Side-chain replacements in a minibinder against a bacterial VOC family protein

This site on a bacterial VOC family protein mixes exposed aromatic rings with charged side chains and backbone polar groups. A binder must cover the rings while accommodating polar atoms that lose their water when the surfaces meet. The starting design is a helical minibinder of 79 residues. All structures and binding outcomes here come from computation, not measurement.

Target sequence: MQRVTGIGGIFFKCADPARMREWYDRHLGIVSHPEAGAIFEWQPTGSSGPMAAPPRESANSENDTAADSGSATIRSRSINKGFTIWSPFAQDTQYFNPSKSGFMINFRVRQLEELLVTLRAEGVTIVGEMETYEYGKFAWILDPEQNKIELWEPNDAAFDQMTGQRNPMS

Starting binder sequence: MSEEEREKRELLEFLRRIRRELEEIMSEGKIIENYPLLGGMLTRMLKRYEERFGPDEDDEVVQEFYRLFEIIRRFRRRR

Each mutant is built on and compared with the running best, initially the starting design. Replacements are always in the binder.

The first mutant is R48A, in helix 2, where the arginine lies near the like-charged target K81. Computed binding goes down sharply, and no reliable bound arrangement emerges. Removing a repulsion would ordinarily help, so the contacts do not explain this loss.

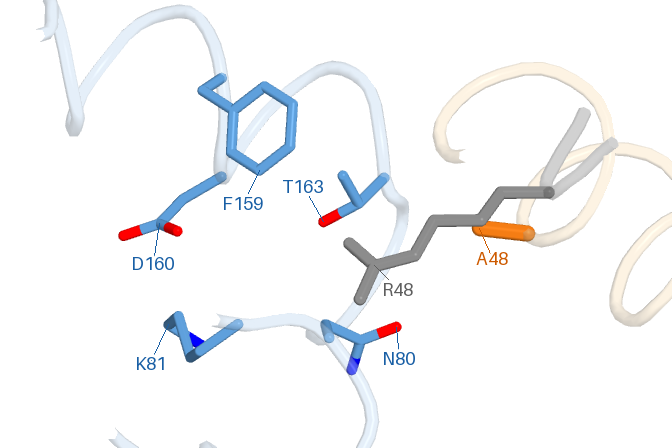
R48A near target K81, F159 and T163, with the old side chain gray, the new one orange and target residues blue. Only one of the repeated predictions is pictured each time, with dashes for its possible hydrogen bonds; the description keeps to bonds found in a majority of the models.

E21Y/M41R changes two helices. E21, in helix 1, rests on target Y133 and hydrogen-bonds to the backbone of E134, close to that residue's negative charge; M41, in helix 2, lies against target F83 and Y135. The pair is predicted to be strongly deleterious and cannot be placed with confidence. Either the bulky tyrosine or the charge among aromatic rings could be responsible.

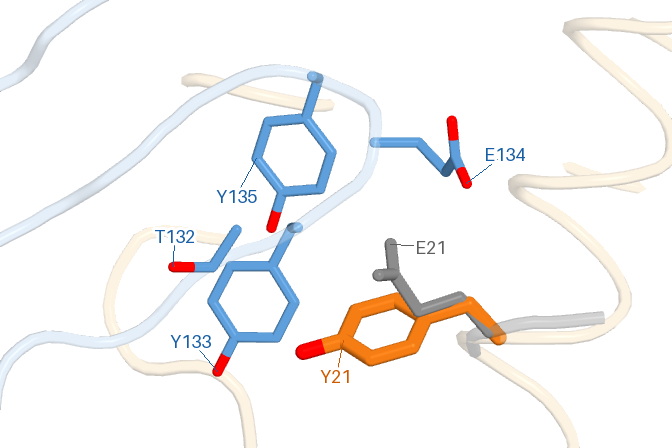
E21Y, overlaid on the earlier pose, beside target Y133 and E134.

L38K replaces a helix 2 leucine that contacts target Y135. It is predicted to weaken binding greatly, leaving the binding mode uncertain. Burying a charge at a nonpolar contact is the likely cost.

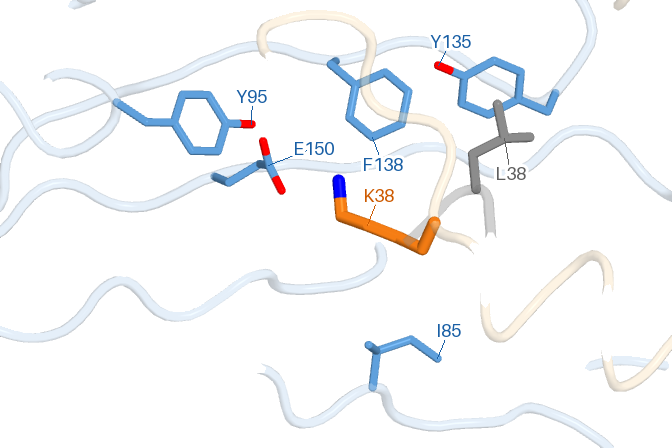
L38K, overlaid on the earlier pose, near target Y135 and F138.

E21N puts a shorter, neutral side chain against target Y133 and the E134 backbone. The mutant scores far below the running best, with no dependable pose. Asparagine may be too short to reach the backbone.

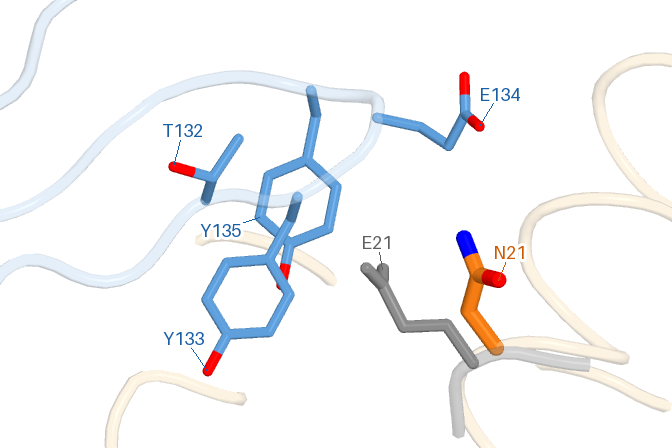
E21N with target T132, Y133 and E134.

E21Q neutralizes the same glutamate while preserving its length. This replacement is predicted to be beneficial and is carried forward. The binder shifts, and Q21 hydrogen-bonds to the backbone of target T132 and E134 while still resting on Y133. Glutamine probably supplies the reach that asparagine lacks, plus a hydrogen-bond donor, without repelling E134.

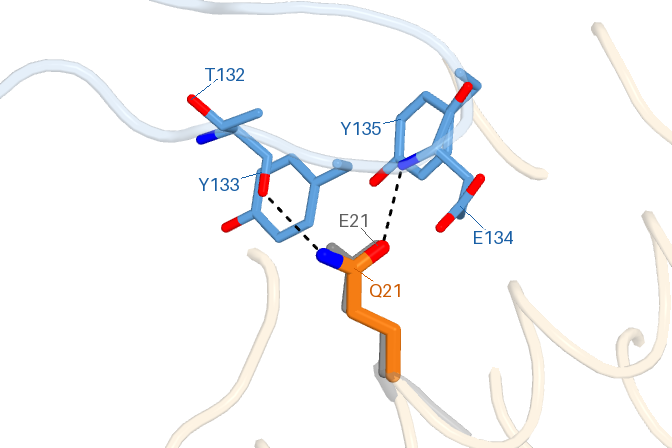
E21Q with target T132, Y133 and E134.

R48A is next made on the Q21 background, where the arginine only grazes target N80. Computed binding goes down. A48 finds no lasting partner, the binder moves, and its N34 trades a hydrogen bond to target E150 for one to Y135. The loss may reflect this repositioning more than the faint arginine contact.

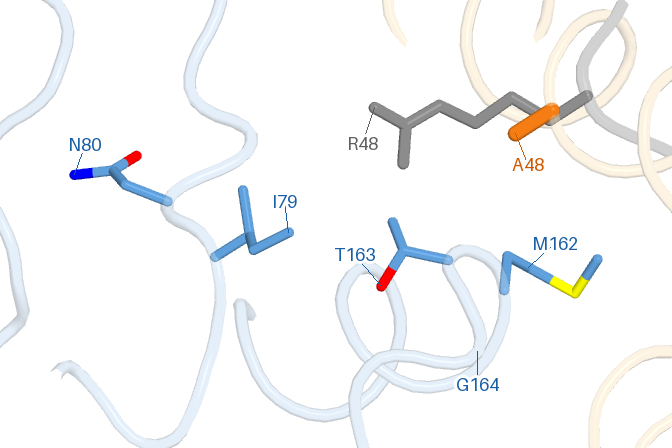
R48A near target N80, M162 and T163.

In N34H/R44V, the loop asparagine being replaced touches target Y95 and hydrogen-bonds to E150, while the helix 2 arginine lies on F83 and bonds to the backbone of N80 and K81. The mutant is predicted to strengthen binding greatly and becomes the running best. H34 nestles among target Y133, Y135 and F138 and hydrogen-bonds to Y135. V44 retains only the F83 contact, and binder R79 gains a hydrogen bond to target T93. A polar ring plausibly suits this aromatic cluster, but the gain cannot be assigned to either replacement alone.

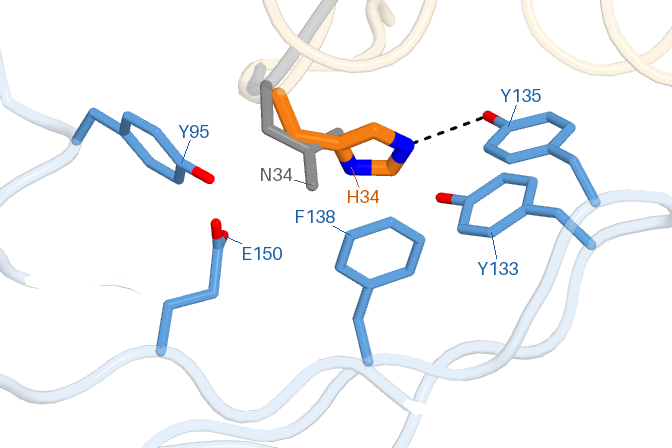
N34H among target Y95, Y133, Y135, F138 and E150.

Y35L/L38F alters helix 2, where Y35 brushes target F89 and L38 contacts Y135. It scores below the running best. L35 makes no persistent contact, F38 stays on Y135, and the binder shifts, losing its bond from R79 to target T93. The larger ring may fit poorly, or the tyrosine may be missed.

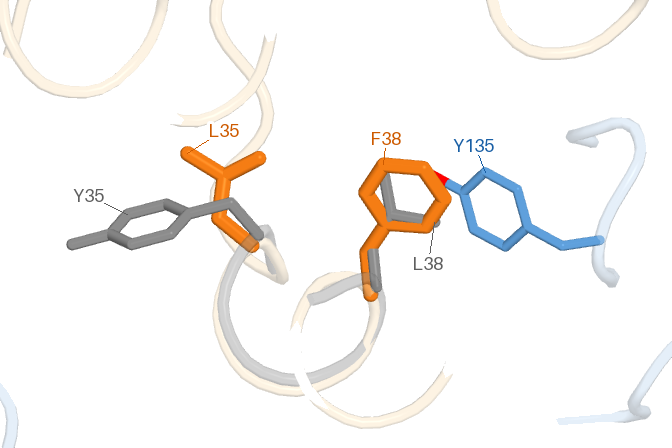
Y35L/L38F, with the old binder overlaid on the new pose, near target Y135.

E33L/H34S changes the loop, where E33 lies against target Y95 and bonds to its backbone, and H34 occupies the aromatic cluster. Computed binding falls steeply. In a shifted pose, L33 contacts target Y95, E131 and W140; S34 keeps the Y135 hydrogen bond and touches F138, but no longer packs against Y133 or Y135. This suggests that the histidine ring matters beyond its hydrogen bond, although L33 may share the blame.

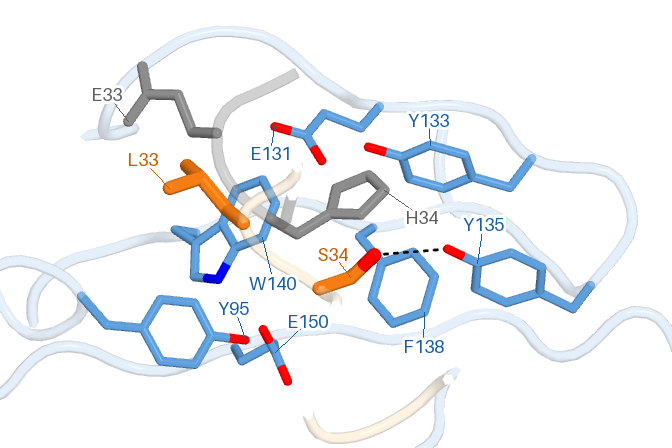
E33L/H34S with target Y95, Y133, Y135, F138 and W140.

L37N replaces a helix 2 leucine set against target F83, F138 and W152. It is predicted to be deleterious. The asparagine touches only F138, and a small polar amide is probably a poor cover for these rings.

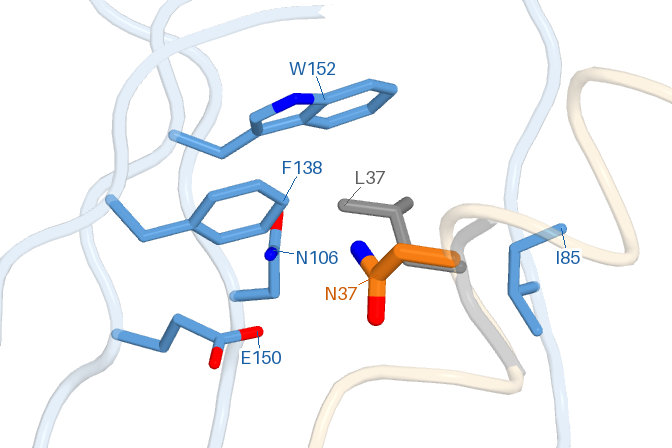
L37N, with the old binder overlaid on the new pose, near target F138 and W152.

E10Q removes a helix 1 charge that barely reaches target Q161 and M162. The change is predicted to be neutral and is not retained. Q10 skims Q161, and the bond from binder R79 to target T93 disappears, suggesting that this bond contributes little.

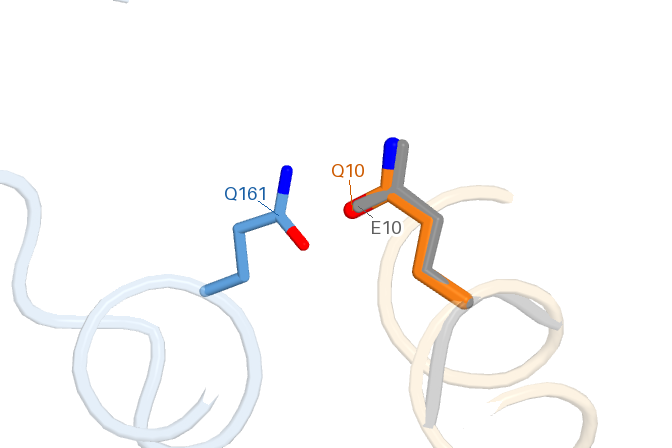
E10Q, with the old binder overlaid on the new pose, near target Q161.

E10L makes the same position nonpolar. Computed binding is essentially unchanged. Leucine also just grazes target Q161 and M162, presumably burying too little surface to matter.

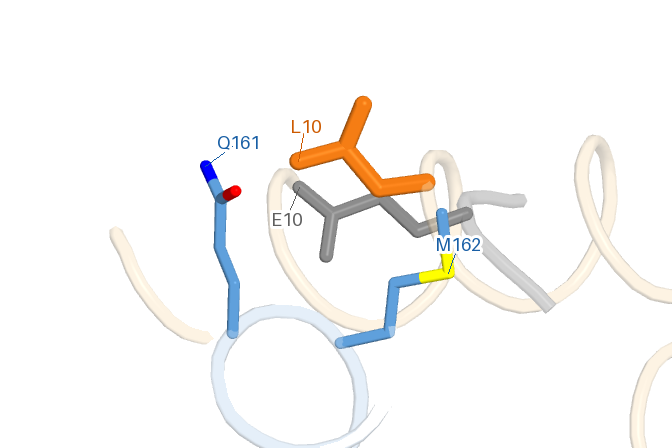
E10L near target Q161 and M162.

Q21E/R48Y replaces the glutamine bonded to the backbone of target T132 and E134, and the arginine that now bonds to the backbone of K81. It scores level with the running best and is set aside. E21 loses the T132 bond and again places its charge near E134, while Y48 packs against target M162 and T163. A loss at one position may offset a gain at the other, though the pair cannot establish this.

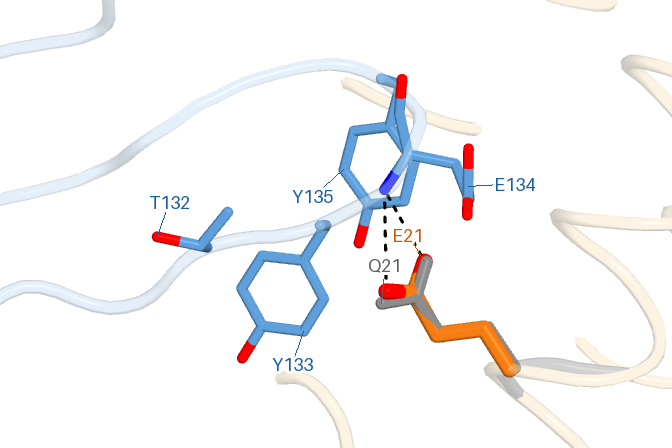
Q21E with target T132, Y133 and E134.

E10G removes the side chain that skirts target Q161 and M162. It too is predicted to be neutral, although the binder shifts and its H34 picks up target Y95. Position 10 appears peripheral to the interface.

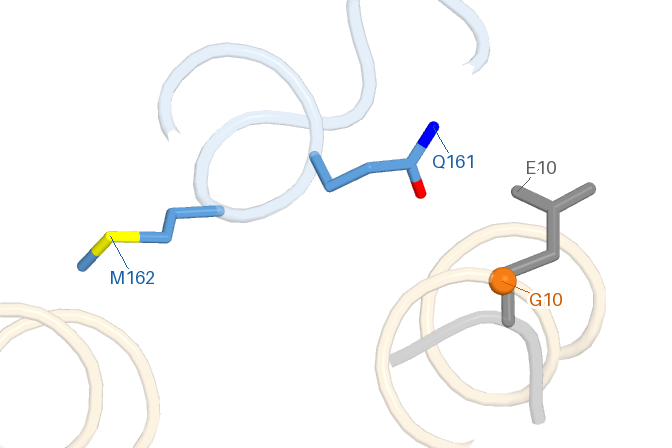
E10G near target Q161 and M162.

R48A is now made alongside Q21, H34 and V44, removing the arginine's bond to the target K81 backbone. Computed binding goes up, and the replacement is kept. A48 sits against target M162 and T163, while binder V44, M45 and Y49 gain contacts with target F159, A158 and M162, respectively. Helix 2 apparently settles against this target helix. Because R48A was predicted to weaken binding on both earlier backgrounds, its benefit probably depends on H34, V44 or both.

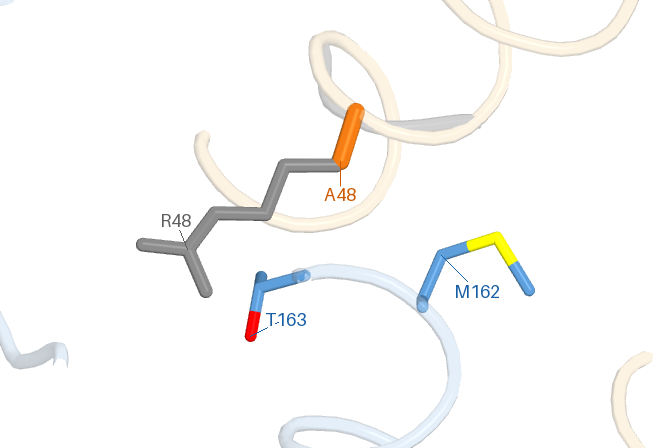
R48A, with the old binder overlaid on the new pose, beside target M162 and T163.

L46F enlarges a helix 2 residue with no stable target contact. The mutant scores about the same as the running best and is not adopted. F46 also lacks a partner, which probably explains the indifference; elsewhere, binder R52 approaches the like-charged target R166.

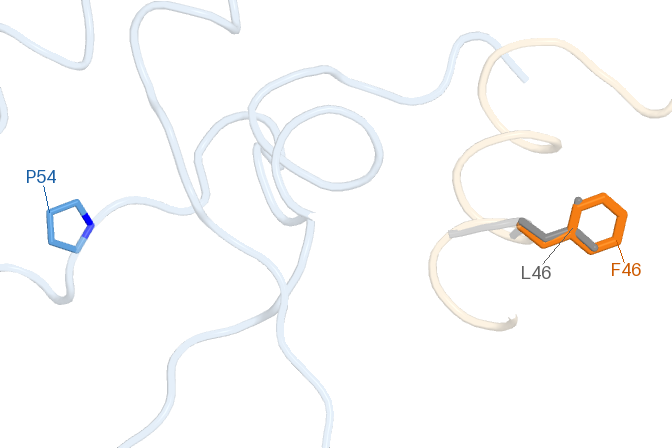
L46F with target P54.

I18V shortens a helix 1 side chain lying against target E134 and Y135. It is predicted to leave binding about where it was and is not kept. Valine preserves both contacts, so the extra carbon seems dispensable, and binder E10 gains a hydrogen bond to target Q161.

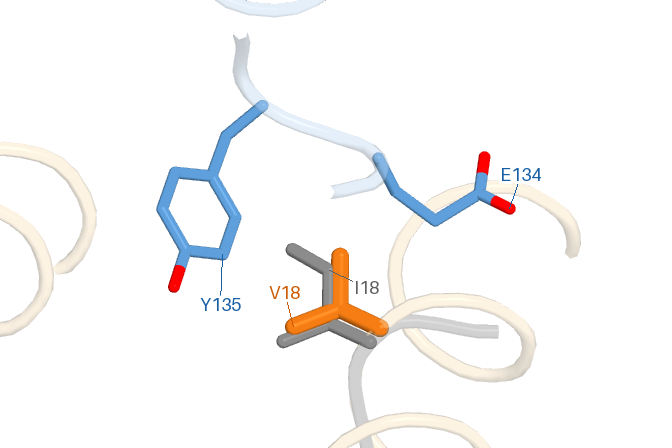
I18V beside target E134 and Y135.

The best design overall is E21Q/N34H/R44V/R48A. It is predicted to bind far more strongly than the starting design, with a confidently modelled interface.

Final binder sequence: MSEEEREKRELLEFLRRIRRQLEEIMSEGKIIEHYPLLGGMLTVMLKAYEERFGPDEDDEVVQEFYRLFEIIRRFRRRR

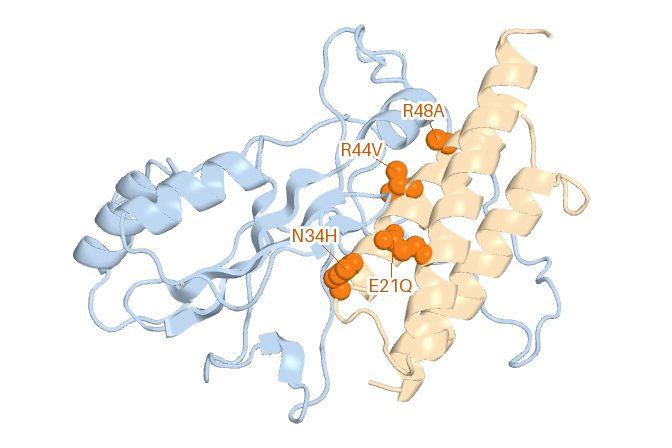
The final complex, with the target pale blue, the binder pale orange and the side chains that differ from the start as orange spheres.

The predictions favor a binder that covers the target's aromatic surface around F83, Y133, Y135, F138 and W152, using leucine at 37 and 38, methionine at 41 and histidine at 34, although the last two were changed only in pairs. Position 21 favors glutamine, neutral and long enough to reach the backbone of target T132 and E134. Binder F14 and I18 also lie against E134 and Y135, and R17 forms a salt bridge with E134. With H34 and V44 present, alanine at 48 is favored, as helix 2 meets the target from A158 to T163. Positions 10 and 46 tolerate the replacements tried, and 18 accepts valine. The predictions argue against a charge at 38, a short amide at 21 or 37, the loop pair E33L/H34S, and alanine at 48 without its supporting replacements.